User: The target is a bacterial aldo/keto reductase.

Target sequence: MKLALGGAQFGFAYGVSNSTGQVPRQEARKIVSLARLAGVDTIDTAISYGDSEICLGEIGVGDFRVVTKLPPMPDDIADAADWVRGQITGSLNRLGVARVHGLLLHRADQLLGKQGQTLASALLRARQDGLVGKVGVSIYDPEQLAAIMPVCTPDIVQAPLNLLDRRLETSGWLQRLHDVGVEVHTRSAFLQGLLVMNQATMPPRFGRWRVLWDTWQTWLDAHGVSATRACLQYPLSFPQVDRVVVGVSSTAEFRMLLDDAAVVATTTELPDLACTDMDLINPSNWNRL

Starting minibinder sequence: RTSEDLLSEEERDKIDDFAVEYGKPYLNLWFLFDRIVAGRATEEEREKFLQQMEKNIEAYKANPEKEKYRLMGEVAEIQLKALEK

Modelled complex:
């Protein structure tokens, strides 16, 4: 199954639509059990996600393809290989596993800085040593790939892909990554919940895109499909996408997503929501709205 | 509507626990229930669910000493009662 379980919500309160805080350990255990039952084989986490890796280790996730992420390497590190190995060893201990499926740079722009080639060599060494199966990058803008690929050819790329932010597909990079055998993971199908929240309760700072929200609601009504299903089916519709990472706060929410992921789309018609406004499609800009 | 509107947390946990213990077919029945509650089920899906719940209750009555069948029947009764409103 292409659905993958995101782990940020296990480590701290996460998402613009989140009103309940960090997912409690008991609920996290039930969510992971449900993932296993449903045939979800991939969990996506990060070192920077609070105690997410510890939570997953307490649950037991050795039967999953675990992907984690390195935080930015500090500027004063003299030995990148030693630092990377130390970080990976820490993750393996917290997760309770001997190896992870993938290790991503959480900030891929580090490959373009002064230590970029040293960091790339350290990642490749960790793969050669067998501590990680694959190495890769989490990107925001697909245009970054043009500069990254010559420095470090990733085994995995994680990028945003949703009904507003279609750049992974429209840039041609989705197909190009597929053609060279790169495993592609998408994130942000729900844009931190913005696309699936009740528009009446949407924070007023998003009101400047009212035409988009009206288009969205009109399209949903015309097609008789839930916002959650439409948002999920879009990234799932691409054969070039290997995994779609989703975060959930409860088993009830996860059952709905699992059911929606199993349904074959009845239409290829897309809502007219494609947007290039970085103030909307880049959540790091939302504090300025 | 969602299952949270019709079922207590304890009832939902019981149904989830049963599906986790006894396998994916019971998770698929949970999906059908969610679709019915949300008004998204076809008439065929609704009828399939109701017939299966009746079969599950009958299996419980025929095998009341077996834990699986008892739990299966109890889950079916919870879900059928919830659909009455």
């Amino acid at each position: 199954m292409k659905l993958a379980l995101g782990g940020a919500q296990f480590g701290f309160a996460y998402g613009v639509s989140n009103s309940t805080g960090q997912v409690p350990r008991q609920e996290a255990r039930k969510i992971v059990s449900l993932a296993r039952l449903a045939g979800v084989d991939t969990i996506d986490t990060a070192i920077s996600y609070g105690d997410s890796e510890i939570c997953l280790g307490e649950i037991g996730v050795g039967d999953f393809r675990v992907v984690t992420k390195l935080p930015p390497m500090p500027d004063d590190i003299a030995d990148a290989a030693d630092w990377v190995r130390g970080q990976i060893t820490g993750s393996l201990n917290r997760l309770g596993v001997a190896r992870v499926h993938g290790l991503l740079l959480h900030r891929a722009d580090q490959l373009l800085g002064k230590q970029g080639q040293t960091l790339a060599s350290a990642l490749l060494r960790a793969r050669q040593d067998g501590l990680v199966g694959k190495v890769g990058v989490s990107i925001y803008d697909p245009e970054q790939l043009a500069a990254i690929m010559p420095v470090c050819t990733p085994d995995i790329v994680q990028a945003p892909l949703n009904l507003l932010d279609r750049r992974l597909e429209t840039s041609g990079w989705l197909q190009r990554l597929h053609d060279v055998g790169v495993e592609v993971h998408t994130r942000s199908a729900f844009l931190q919940g913005l696309l699936v929240m009740n528009q009446a309760t949407m924070p007023p700072r998003f009101g400047r895109w009212r035409v988009l929200w009206d288009t969205w609601q009109t399209w949903l009504d015309a097609h008789g499909v839930s916002a959650t299903r439409a948002c999920l089916q879009y990234p799932l519709s691409f054969p070039q996408v290997d995994r779609v990472v989703v975060g959930v706060s409860s088993t009830a929410e996860f059952r709905m997503l699992l059911d929606d992921a199993a349904v074959v789309a009845t239409t290829t018609e897309l809502p007219d929501l494609a947007c290039t406004d970085m103030d909307l499609i880049n959540p790091s800009n939302w504090n300025r709205l | 509507r969602t299952s949270e509107d019709l079922l207590s947390e304890e009832e939902r946990d019981k149904i989830d626990d049963f599906a986790v213990e006894y396998g994916k077919p019971y998770l698929n029945l949970w999906f059908l229930f969610d679709r019915i509650v949300a008004g998204r089920a076809t008439e065929e899906e609704r009828e399939k669910f109701l017939q299966q719940m009746e079969k599950n209750i009958e299996a419980y009555k025929a095998n009341p000493e077996k834990e699986k069948y008892r739990l299966m029947g109890e889950v079916a009764e919870i879900q059928l009662k919830a659909l009455e409103k």

Every structure and effect discussed here is a computed prediction, not a measurement.

What does Phe31Ala do in the binder's second helix?

Expert: It is predicted to be very harmful. Phe31 lies against the target's Arg255, Leu258 and Asp259, and with alanine there the binder cannot be placed reliably. A lone methyl group is probably too small to cover that patch. The starting design remains the template.

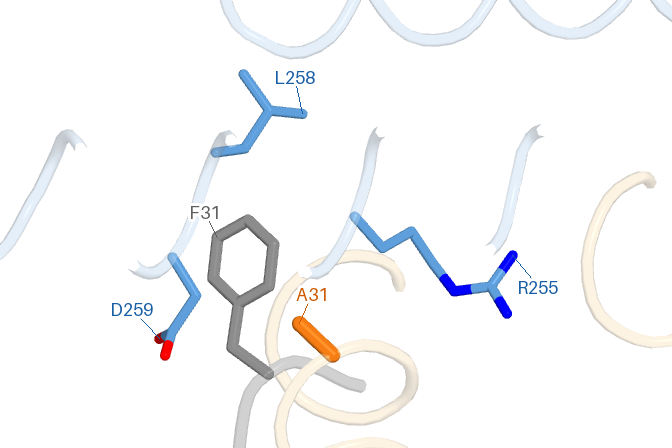
Phe31Ala is shown with the old side chain in gray, the new one in orange, and target residues Arg255, Leu258 and Asp259 in blue. Throughout, dashed lines are the polar contacts of just the one model drawn; a bond that most other predictions lack is treated as absent in the text.

User: What about Gly23Asp, in the loop before that helix?

Expert: The calculation strongly disfavors it. Gly23 only grazes the target's Leu37, and the mutant has no dependable binding position. Aspartate may put a charge too near that nonpolar side chain, or the loop may need glycine's backbone flexibility.

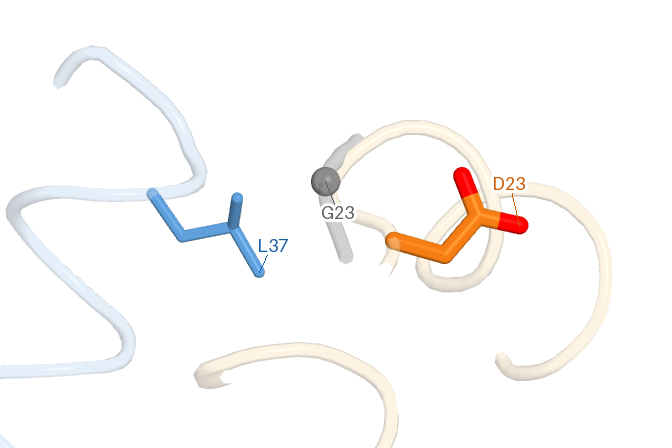
Gly23Asp is overlaid on the template's pose beside target residue Leu37.

User: How does Asp16Phe fare in the first helix?

Expert: This mutant outperforms the template in silico and takes its place. Asp16 makes a hydrogen bond to the target's Thr251 and a salt bridge to Arg255, whereas phenylalanine rests against the target's Lys30 and Ser33. Elsewhere, binder Ser3 loses its hydrogen bond to Arg255, and binder Val20 and Leu27 lose their packing against Ser33 and Arg255, respectively. The new contact, perhaps between the ring and the hydrocarbon part of the lysine, seems to outweigh these losses.

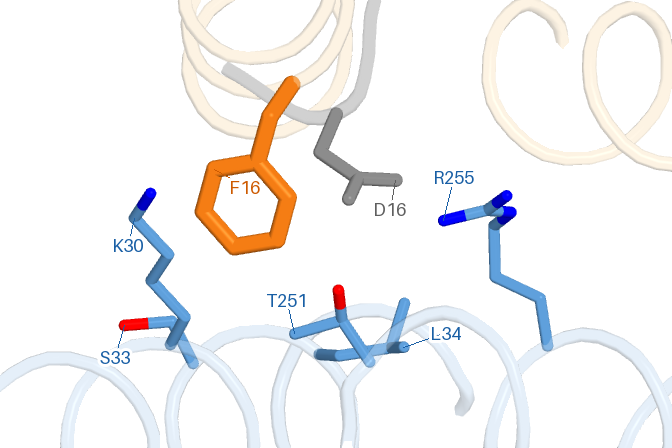
Asp16Phe is shown with target residues Lys30, Ser33, Leu34, Thr251 and Arg255.

User: With Phe16 in place, what happens with Arg35Met in the second helix?

Expert: It underperforms in silico by a wide margin. Arg35 forms a salt bridge with the target's Asp259, and the mutant yields no convincing complex. Methionine is long and flexible but uncharged, so the missing ion pair is a plausible cause.

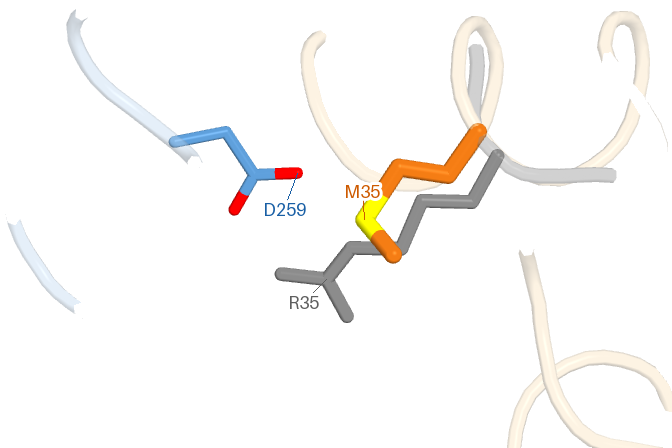
Arg35Met is overlaid on the template's pose near target residue Asp259.

User: And Leu27Trp, earlier in the same helix?

Expert: That mutation is heavily disfavored by the calculation. Leu27 sits against a nonpolar patch formed by the target's Leu34, Leu37 and Ala38. With tryptophan, the binder's placement becomes uncertain. Both side chains are hydrophobic, which suggests that the double ring is too bulky or the wrong shape for the space.

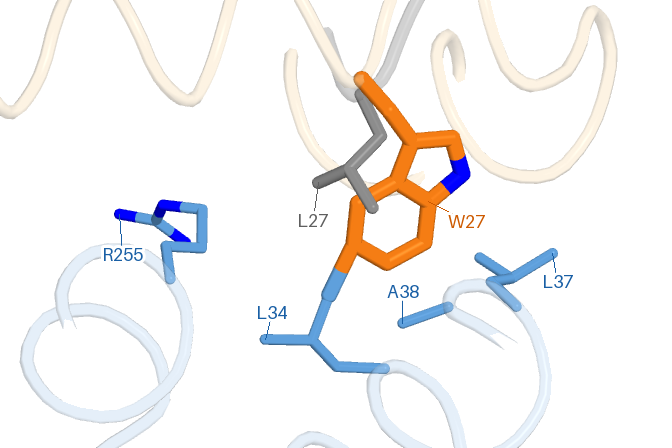
Leu27Trp appears with target residues Leu34, Leu37, Ala38 and Arg255.

User: What is the effect of Arg35Tyr?

Expert: It is predicted to be very harmful. The salt bridge to the target's Asp259 is no longer possible, and no reliable arrangement emerges. Tyrosine can donate a hydrogen bond, but its neutral, rigid ring apparently cannot stand in for arginine.

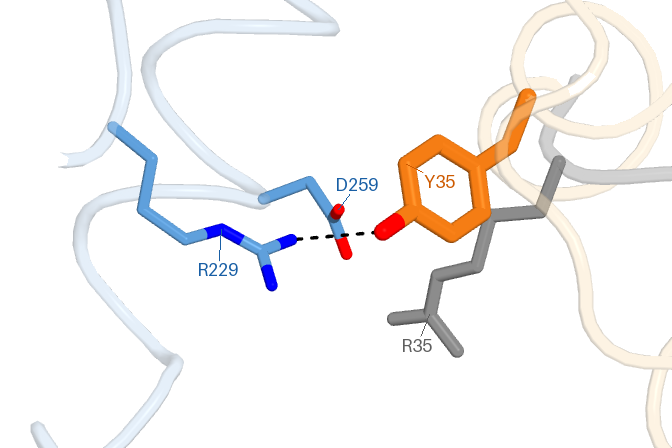
Arg35Tyr is shown with target residues Arg229 and Asp259.

User: What about Glu4Asp, in the loop near the binder's N-terminus?

Expert: The calculation favors it, so Asp4 joins Phe16 in the template. The mutation keeps the negative charge and shortens the side chain by one carbon. Both versions only brush the target's Ala252 and Arg255, so their own contacts do not explain the gain. The neighboring binder residue Ser3 does recover its hydrogen bond to Arg255, which may mean that the loop settles more comfortably against the target.

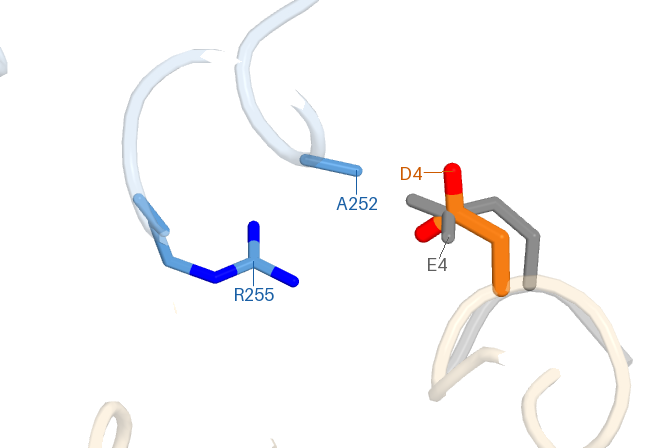
Glu4Asp is shown beside target residues Ala252 and Arg255.

User: How does Asp34Glu, in the second helix, compare with this template?

Expert: It underperforms severely in silico. Asp34 makes a salt bridge with the target's Arg255, and the mutant has no well-defined position on the target. Since glutamate carries the same charge, the likely issue is geometry: one more carbon may push the carboxylate past the spot where it pairs well.

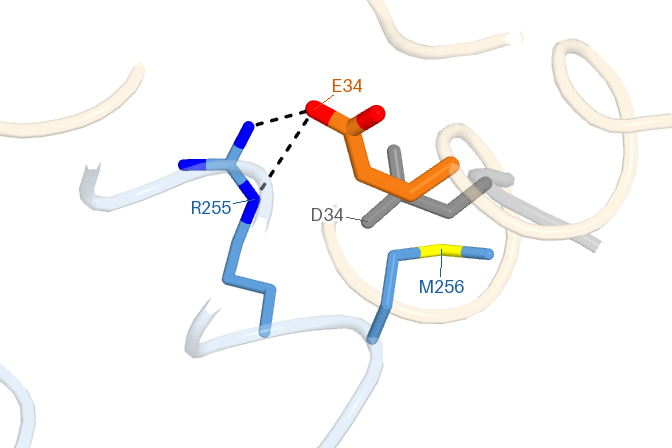
Asp34Glu appears with target residues Arg255 and Met256.

User: What does Arg40Gln do in the loop after that helix?

Expert: This mutant is strongly disfavored by the calculation. Arg40 forms a salt bridge with the target's Asp260 while lying near the like charge of the target's Arg229. Glutamine keeps no consistent contact with the target. Any relief from repulsion seems to be worth much less than the lost attraction.

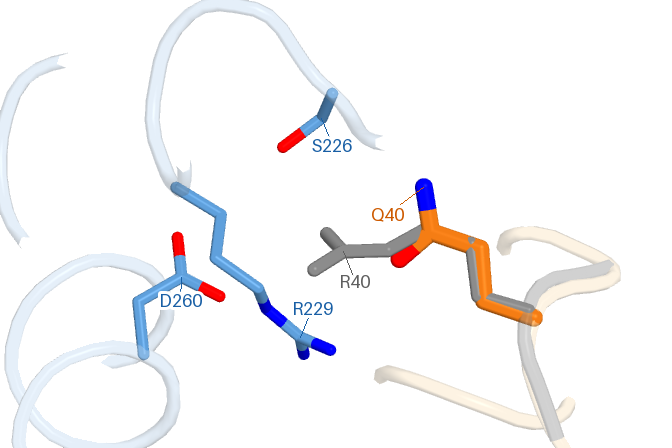
Arg40Gln is shown with target residues Ser226, Arg229 and Asp260.

User: And Arg35Leu?

Expert: Leucine here is predicted to be highly harmful. It generally suits a helix, but it has nothing to replace arginine's pairing with the target's Asp259, which probably explains why no trustworthy complex is found.

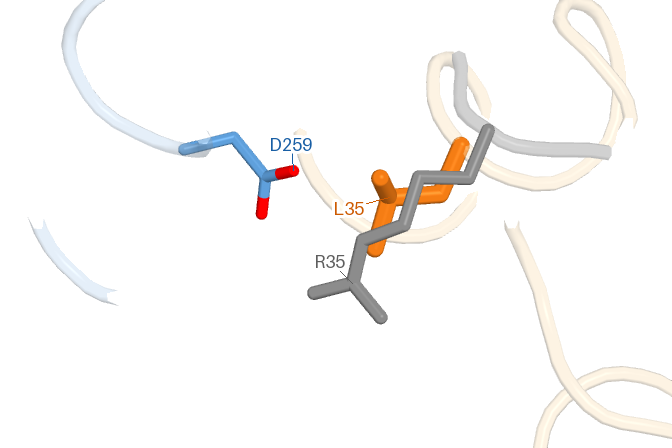
Arg35Leu is shown next to target residue Asp259.

User: How about Arg35Lys?

Expert: It greatly underperforms the template in silico. Lysine could in principle keep the salt bridge to the target's Asp259, yet the binder's placement is unreliable. Taken with methionine, tyrosine and leucine, this suggests that positive charge alone is not enough. The position may need arginine's longer reach and its flat guanidinium group, which can engage both oxygens of a carboxylate.

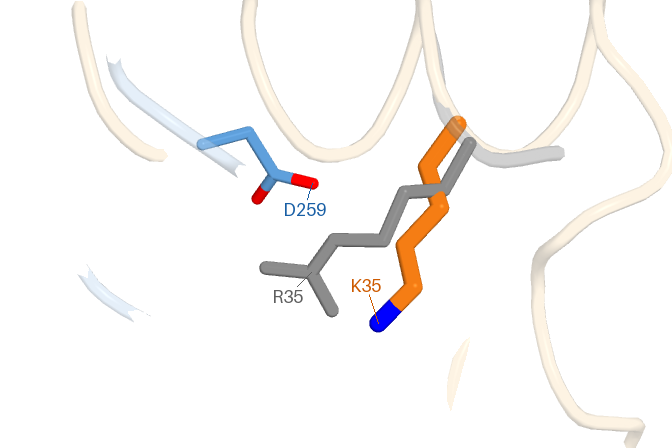
Arg35Lys appears with target residue Asp259.

User: What happens with Lys24Ile, at the start of the second helix?

Expert: The calculation disfavors it sharply. In the template, Lys24 donates a hydrogen bond to the backbone of the target's Ala38, while the mutant has no clear binding mode. Isoleucine's shorter, nonpolar side chain cannot make that bond, which may help secure this edge of the interface.

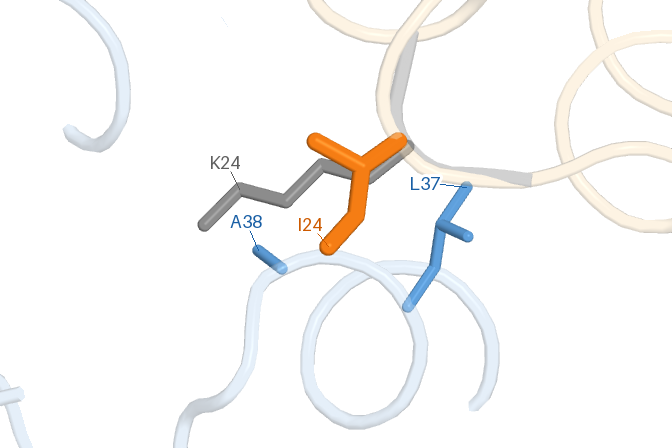
Lys24Ile is overlaid on the template's pose with target residues Leu37 and Ala38.

User: And Val20Phe, in the first helix?

Expert: It is predicted to be very harmful. Valine makes only glancing contact with the target's Ser33 and Leu37, and phenylalanine does no more despite its size. Binder Asp4 even gains a salt bridge to the target's Arg255, so the contacts do not account for the drop.

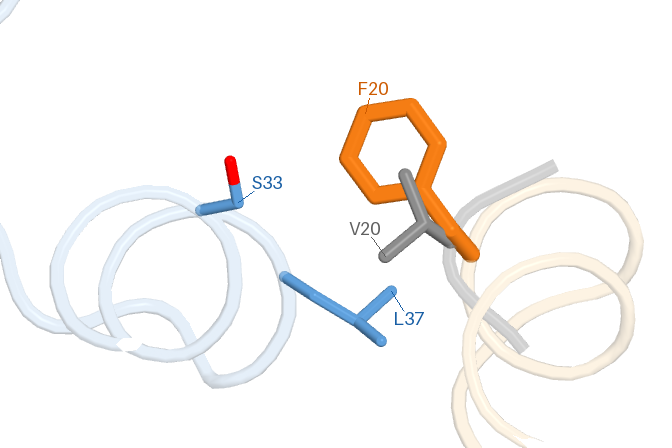
Val20Phe is shown with target residues Ser33 and Leu37.

User: What does Ser3Val do in the N-terminal loop?

Expert: In silico, this mutant underperforms by a large margin. Ser3 hydrogen-bonds to the target's Arg255, and with valine the prediction settles on no dependable complex. Losing the hydroxyl may be responsible, or the branched side chain may disturb the loop.

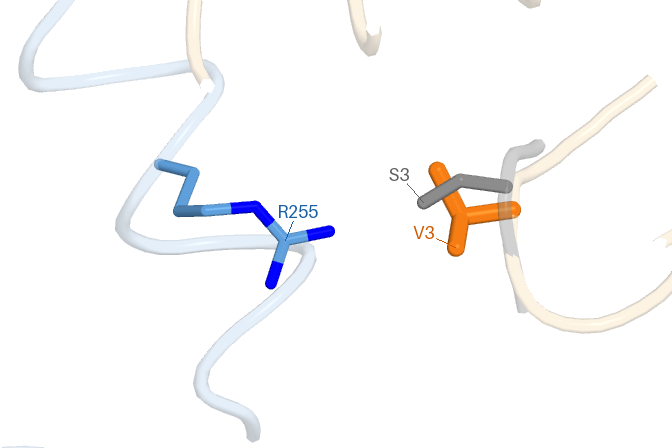
Ser3Val is overlaid on the template's pose near target residue Arg255.

User: How does Phe31Ile fare in the second helix?

Expert: It is predicted to be helpful, and the mutant becomes the template. Isoleucine covers the same target residues as phenylalanine: Arg255, Leu258 and Asp259. Given the alanine result, the position seems to need hydrophobic bulk but not an aromatic ring.

Other contacts shift too. Binder Thr2 now rests against the target's Ala252 and Met256, and binder Asp4 gains a salt bridge to Arg255. Meanwhile, binder Ser3 gives up its hydrogen bond to Arg255, and binder Leu27 loses its packing against the target's Leu34. Part of the benefit may therefore come from a small change in how the binder sits.

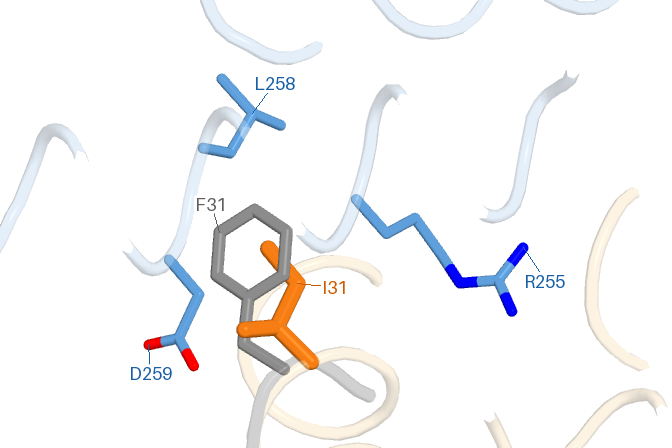
Phe31Ile is shown with target residues Arg255, Leu258 and Asp259.

User: Which design is best overall?

Expert: The one carrying Glu4Asp, Asp16Phe and Phe31Ile. It far outperforms the starting design in silico, and its interface is predicted with confidence.

Final sequence: RTSDDLLSEEERDKIFDFAVEYGKPYLNLWILFDRIVAGRATEEEREKFLQQMEKNIEAYKANPEKEKYRLMGEVAEIQLKALEK

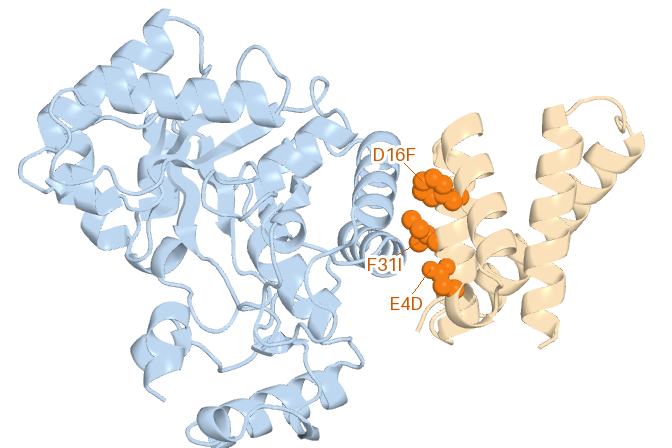
The whole final complex shows the target in pale blue and the binder in pale orange, with side chains that differ from the start as orange spheres.

User: What does this target want from a binder?

Expert: The predictions favor well-fitted hydrophobic side chains against the target's helices. Binder Leu27 meets the target's Leu37, Ala38 and Arg255, and binder Ile31 covers Arg255, Leu258 and Asp259. At binder position 16, phenylalanine is preferred to aspartate and ends up against the target's Lys30 and Leu34. Binder Trp30 also contacts Leu34 and Arg255, though no mutant tests it.

Around this center, the predictions favor polar side chains with a particular reach. Aspartate is preferred to glutamate at binder positions 4 and 34, both of which pair with the target's Arg255. Arginine is favored at binder positions 35 and 40, both paired with the target's Asp259 in the final model. Binder Lys24 reaches the backbone of the target's Ala38, and the untested binder Asp13 pairs with Lys30.

The changes to avoid in the binder, according to the calculation, are shrinking position 31 to alanine, putting large aromatic rings at 20 or 27, replacing Gly23 with aspartate, and making Ser3 or Lys24 hydrophobic. Removing the charge at 35 or 40 is also disfavored, and at 34 and 35 even swaps that keep the charge are predicted to be very harmful.